# Mutations in a minibinder directed at a GtfA meander domain

The target is the GtfA extended beta-sheet meander domain-containing protein of Lactococcus lactis subsp. cremoris.

Target sequence: MTIYNFNKGIGWASSGVEYAQAYRSNIFKKNKQIAKFIFTDMFQENLQPMAQNIGFEDDEIIWLYQSFTDVRISPTTFSVKDLEKEITFTIKEKKTSTNSVTYISEENGIRLMAYLDKVATDKVYKTELLVNGKLIQRDYYTYVKTFSEYFKPVDNSARLFQRRFFNDNGSVAYEELLNTRIAS

Starting binder sequence: MIRRIFLPFDPSDETKALLLEIAAKFLDEIKKKGYDDWDITVIPDEDGYFYIAVRVNQRLVKAERFKLEEVR

All structures and binding changes described here are computational predictions, not measurements.

## The binder's strands

In the first step, there is reason to expect that Pro44Arg + Leu60Tyr makes binding much weaker. In the starting design, the initial baseline, Pro44 on the second strand only grazes the target's Pro153, while Leu60 on the fourth rests against the target's Leu129 and forms a backbone hydrogen bond with its Thr88. The variant has no reliably modelled pose. Tyrosine may be too bulky here, but the two mutations cannot be separated.

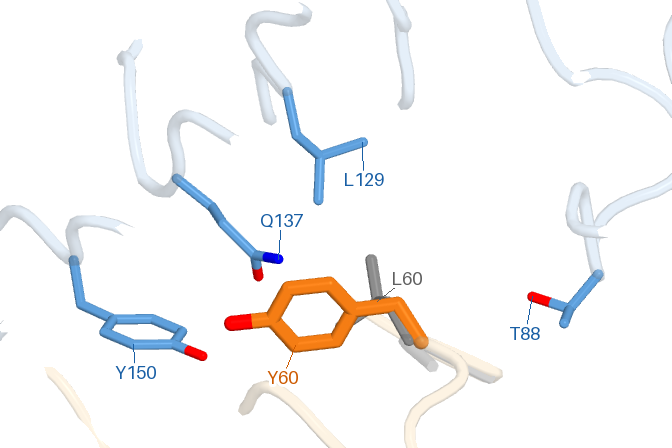
Leu60Tyr laid onto the baseline pose near the target's Thr88, Leu129, Gln137 and Tyr150, with the old side chain gray, the new one orange and target residues blue. Each close-up shows one of several predicted models, with close polar atoms joined by dashes; the text goes by what most predictions agree on, which may be fewer bonds.

If Ile43Leu + Arg59Lys is engineered into the binder, the target is predicted to find it a tighter partner. Leu43, on the second strand, keeps isoleucine's contacts with the target's Ile136, Lys152 and Phe161 and also reaches Pro153. Lys59, on the fourth, stays against the target's Thr88 and adds a salt bridge to Glu86. Fuller nonpolar packing and the charge pair could both contribute. This variant becomes the baseline.

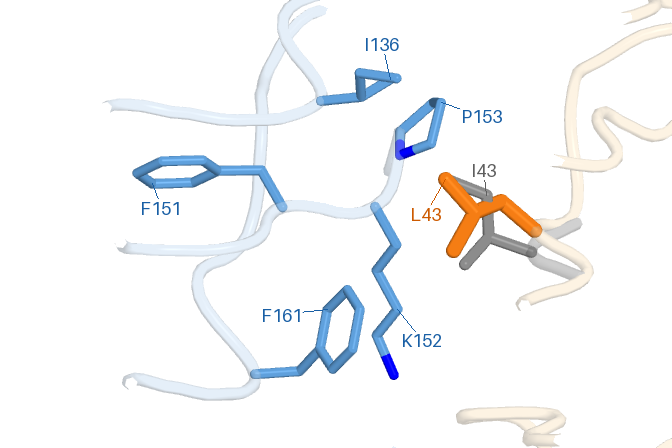
Ile43Leu beside the target's Ile136, Phe151, Lys152, Pro153 and Phe161.

Once Arg4Gly + Lys59Arg is adopted, the binder is expected to bind more loosely. Arg4, on the first strand, forms a salt bridge with the target's Glu175 despite lying near the like-charged Arg164, whereas glycine makes no lasting contact. Arg59 touches the target's Glu86 and Thr88 but lacks lysine's salt bridge, and the binder's Phe6 loses its contact with the target's Phe161. The lost charge pairs are a plausible cause, and the baseline stands.

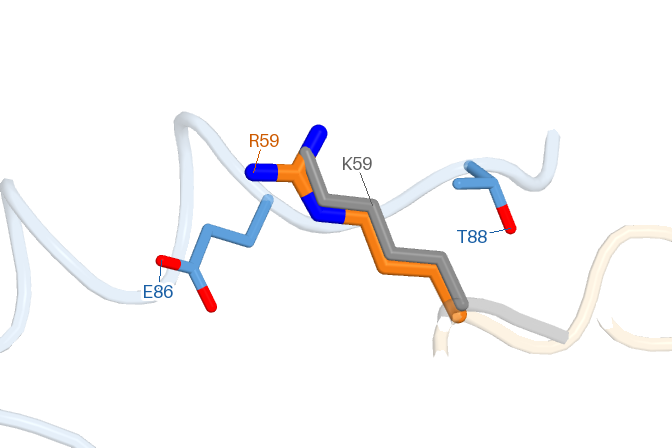
Lys59Arg beside the target's Glu86 and Thr88.

There is reason to expect that Leu60His alone greatly weakens binding. Leucine's packing on the target's Leu129 and backbone bond to Thr88 give way to a complex with no dependable pose. Together with the earlier tyrosine variant, this suggests that the site suits an aliphatic side chain better than a ring bearing polar atoms. Leu60 is retained.

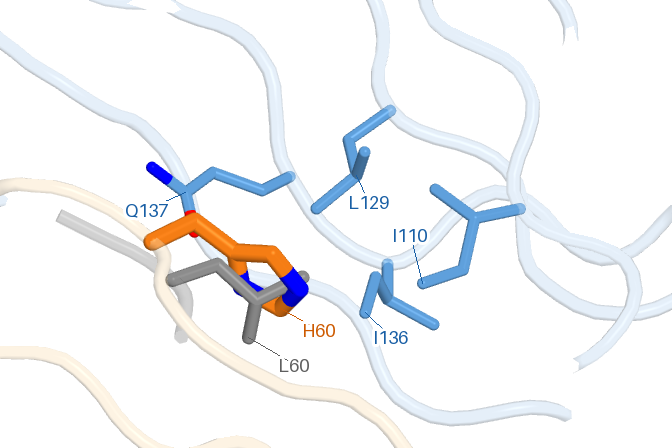
Leu60His among the target's Ile110, Leu129, Ile136 and Gln137.

With Phe6Gln engineered into the first strand, the target should find the binder a far tighter partner, according to the model. Phenylalanine lies against the target's Phe161, while glutamine instead hydrogen-bonds to Gln162. Amides can both donate and accept hydrogen bonds, so a polar partner may suit this spot better than an aromatic one. Gln6 joins the baseline.

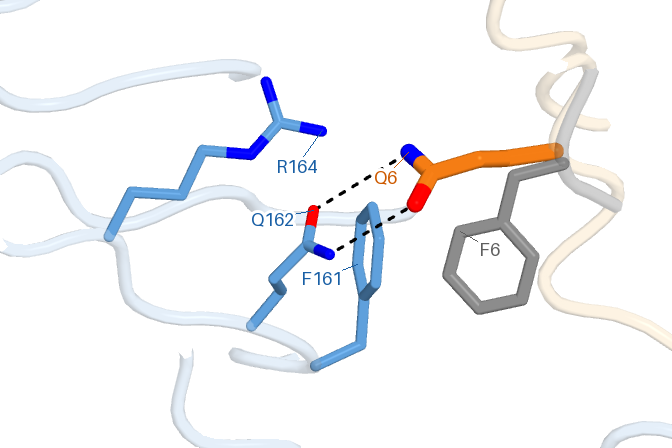
Phe6Gln near the target's Phe161, Gln162 and Arg164.

## The helix, the first loop and the middle strands

Once Lys32Arg is introduced, the binder is predicted to bind about as before. Neither side chain at this helix position makes sustained contact with the target, and the positive charge is conserved, which probably explains the indifference. The mutation is not carried forward.

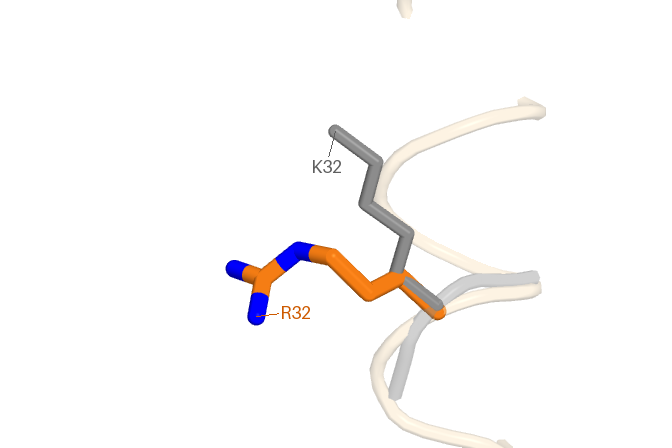
Lys32Arg, with no target residue close enough to be drawn.

The model gives reason to expect that Leu7Ile + Arg55Lys makes binding much weaker. Position 7, in the first loop, has no steady target contact with either residue. Arg55, on the third strand, lies against the target's Tyr150 and hydrogen-bonds to Gln137; lysine keeps only the packing. Arginine's longer reach and branched set of donors may be needed, although an indirect effect of Ile7 cannot be excluded. The baseline is unchanged.

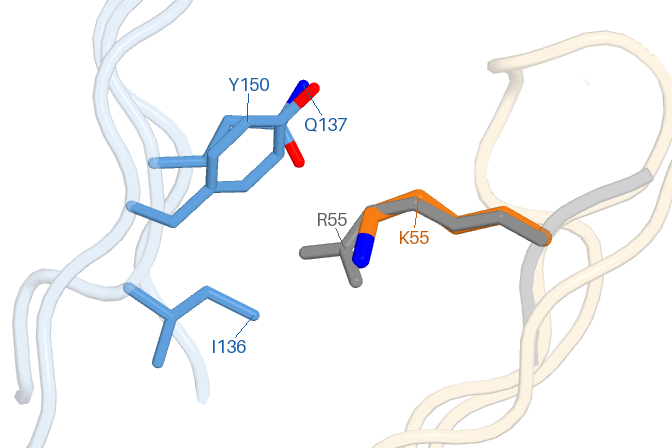
Arg55Lys beside the target's Ile136, Gln137 and Tyr150.

If Leu43Val + Arg55Thr is built in, the target is expected to find the binder a much looser partner. No convincing pose emerges, and the pair is discarded. Both side chains become shorter, so valine may fall short of the target's Ile136, Lys152 and Phe161, and threonine of Gln137 and Tyr150. Either shortfall could account for the result.

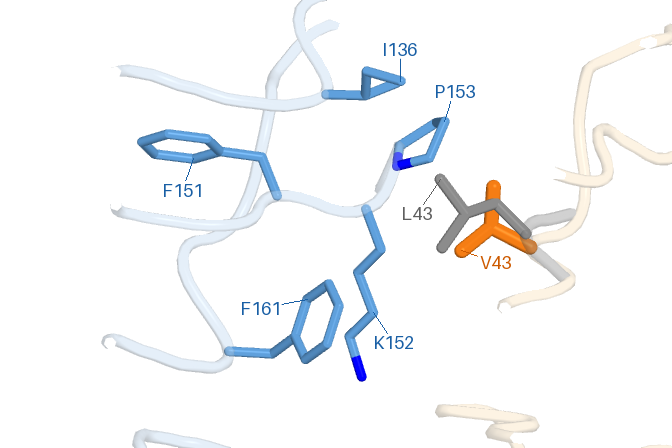
Leu43Val laid onto the baseline pose near the target's Ile136, Phe151, Lys152, Pro153 and Phe161.

Once Leu7Lys is adopted, predicted binding becomes far looser, and the model cannot place the binder with confidence. Leu7 has no persistent target contact, so the interface contacts do not explain this. A charge here might disturb the binder's own packing or the shape of the loop. The baseline keeps leucine.

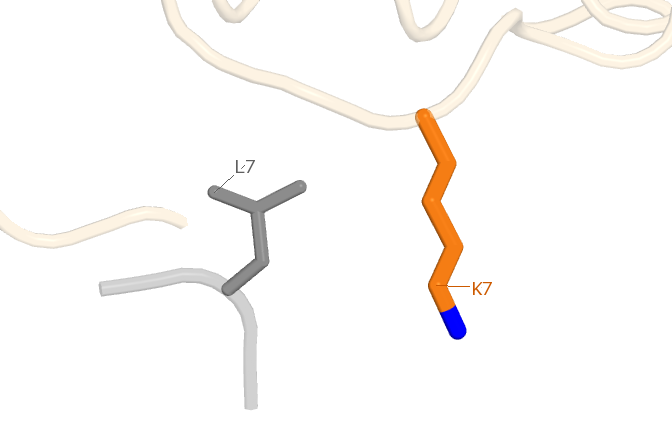
Leu7Lys laid onto the baseline pose, with no target residue close enough to be drawn.

There is reason to expect that Leu7Met + Glu46Ser leaves binding neither appreciably stronger nor weaker. Methionine, like leucine, makes no steady target contact. Ser46, on the second strand, gives up glutamate's salt bridge to the target's Lys134, while the binder's Pro8 gains packing on the target's Lys152. Unless the effects cancel, that bridge seems dispensable and position 7 seems to accept a flexible nonpolar substitute. Neither mutation is kept.

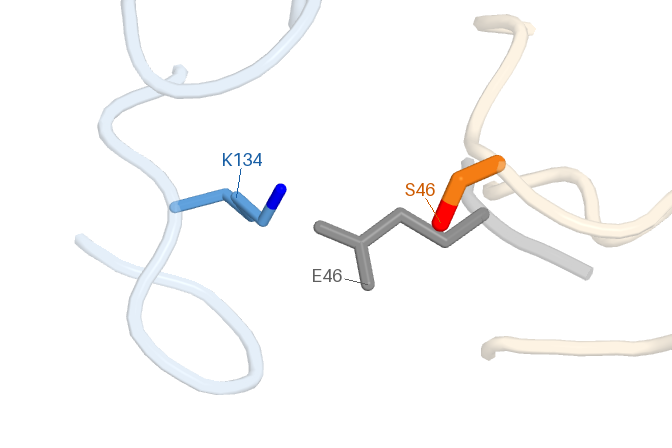
Glu46Ser beside the target's Lys134.

## The first loop and the third strand

If Phe9Asn + Ala53Ser is engineered into the binder, the target is predicted to find it a far looser partner. Phe9, in the loop, only brushes the target's Arg181, Ile182 and Ala183, and Ala53, on the third strand, makes similarly faint contact with the target's Ile136. Such light contacts hardly explain why the variant lacks a credible pose. Two nonpolar residues turn polar, which could unsettle the binder itself. The baseline stays.

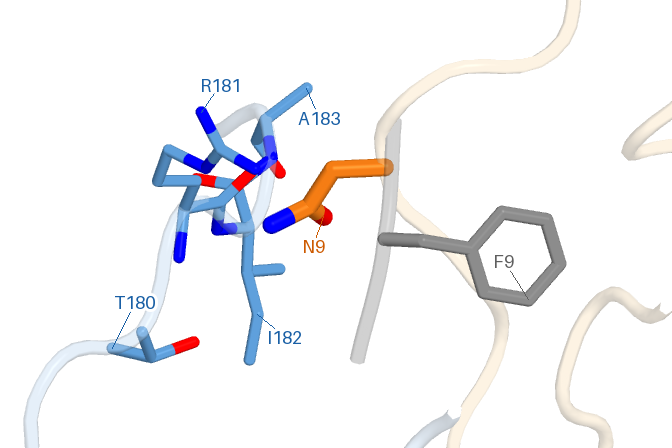
Phe9Asn laid onto the baseline pose near the target's Thr180, Arg181, Ile182 and Ala183.

Once Leu43Arg + Tyr51Pro is adopted, the binder is expected to hold the target much more loosely, again without a reliable pose. Arginine brings a positive charge to the site where leucine meets the target's Ile136, Phe161 and already positive Lys152. Proline replaces a third-strand tyrosine that contacts the target's Val131, Asn132 and Lys134 and hydrogen-bonds to Asn132. Lacking a backbone NH, proline may also distort the strand. Either could be responsible, and both are dropped.

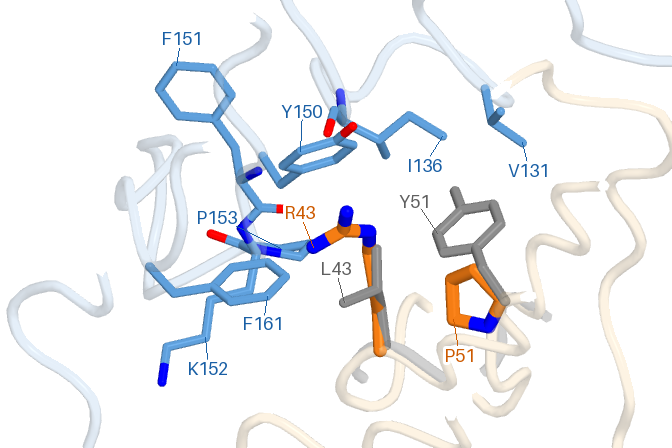
Leu43Arg + Tyr51Pro laid onto the baseline pose near the target's Val131, Ile136, Tyr150, Phe151, Lys152, Pro153 and Phe161.

There is reason to expect that Phe9Leu by itself makes binding far weaker. The faint contacts with the target's Arg181, Ile182 and Ala183 disappear, while the binder's Lys59 gains packing on the target's Glu86. These shifts seem too small to explain the outcome. Since both leucine and asparagine occur in much poorer variants, the large aromatic ring may support the loop. Phe9 remains.

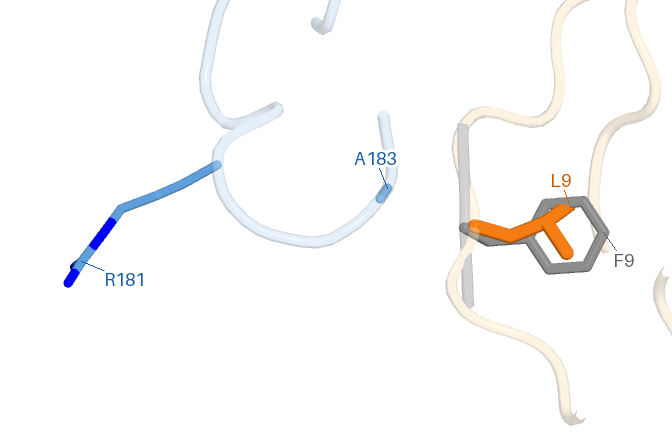
Phe9Leu near the target's Arg181 and Ala183.

With Asp10Glu + Asp28Lys built in, the target is predicted to find the binder an essentially unchanged partner. Asp10, in the loop, just skims the target's Arg181 and Ala183, and glutamate makes no lasting contact. Position 28, on the helix, has none before or after its charge is reversed. Both sites appear peripheral, and the baseline is retained.

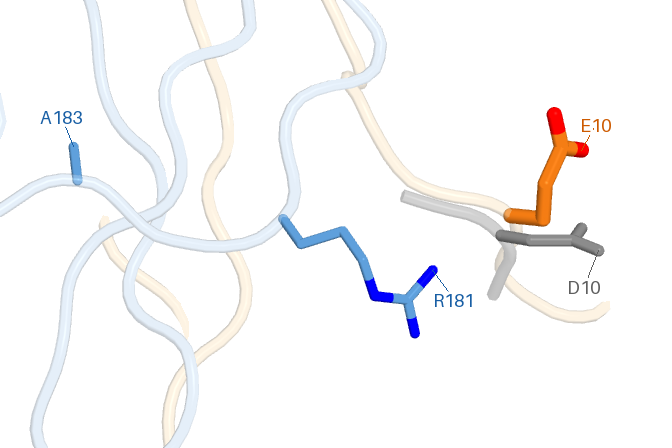
Asp10Glu near the target's Arg181 and Ala183.

Once Tyr51Glu + Lys59Tyr is introduced, modelled binding is much looser and no trustworthy pose is found. Glutamate would put a charge where tyrosine packs on the target's Val131, Asn132 and Lys134. Tyr59 would replace a lysine that rests on the target's Thr88 in this baseline, removing a positive charge near Glu86. Their shares of the loss are unknown, and neither is carried forward.

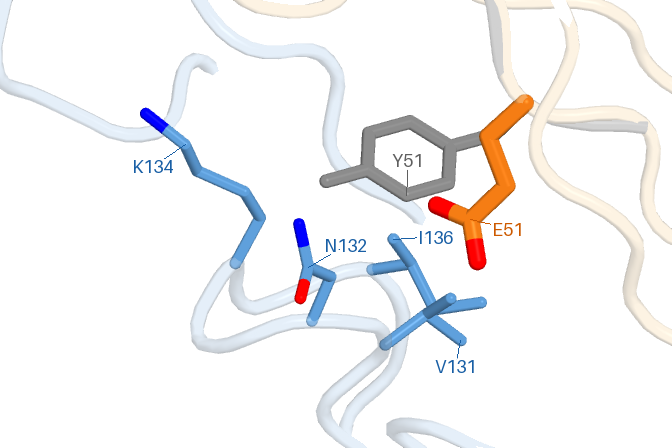
Tyr51Glu laid onto the baseline pose near the target's Val131, Asn132, Lys134 and Ile136.

There is reason to expect that Asp10Glu + Tyr51Ile makes binding stronger. Glu10 again gives up aspartate's glancing contacts with the target's Arg181 and Ala183. Ile51 packs only on the target's Val131, forgoing tyrosine's contacts with Asn132 and Lys134, hydrogen bond included. Elsewhere, the binder's Lys59 gains packing on the target's Glu86, and its Ala63 loses contact with Val131. Isoleucine favors strands and may fit well against valine. The earlier neutral pair containing Asp10Glu hints that position 51 matters more, but neither mutation is tested alone. Both enter the baseline.

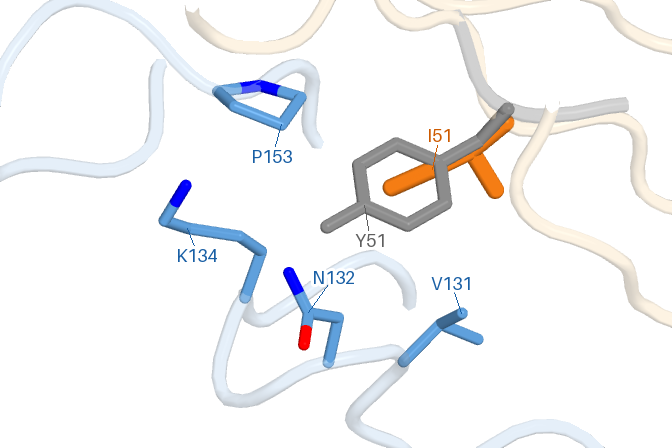
Tyr51Ile beside the target's Val131, Asn132, Lys134 and Pro153.

## The interface as a whole

The best design carries Phe6Gln + Asp10Glu + Ile43Leu + Tyr51Ile + Arg59Lys. Its interface is modelled with confidence, and it is predicted to bind far more strongly than the starting design.

Final binder sequence: MIRRIQLPFEPSDETKALLLEIAAKFLDEIKKKGYDDWDITVLPDEDGYFIIAVRVNQKLVKAERFKLEEVR

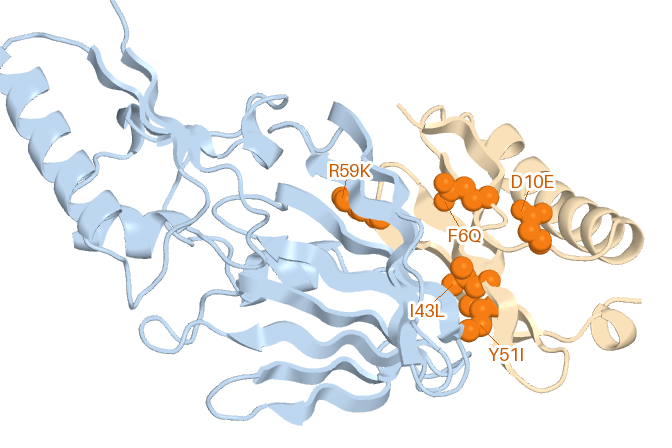
The whole final complex, with the target pale blue, the binder pale orange and the side chains that differ from the start as orange spheres.

The predictions favor aliphatic side chains on the target's nonpolar surfaces: Leu43 against Ile136, Pro153 and Phe161, Ile51 against Val131, and Leu60 against Leu129. Around these they favor polar partners, most clearly Gln6 for the target's Gln162. Evidence from paired mutations also supports Arg55 for the target's Gln137 and Tyr150, Arg4 for Glu175, and Lys59 near Glu86, although its salt bridge does not persist in the final model.

Several other contacts are present throughout but untested by mutation. The binder's Pro8 forms a backbone hydrogen bond with the target's Lys152, its Asp39 pairs with the target's Arg164, and its Gln58 hydrogen-bonds to the target's Lys145 and Arg164.

The predictions argue against histidine at binder position 60, lysine at 7 and replacement of Phe9, even though the latter two sites make little or no target contact. Less certainly, they disfavor tyrosine at 59 or 60, a shorter or charged residue at 43, a shorter one at 55, and proline or glutamate at 51. Positions 10, 28, 32 and 46 appear to tolerate the substitutions tried.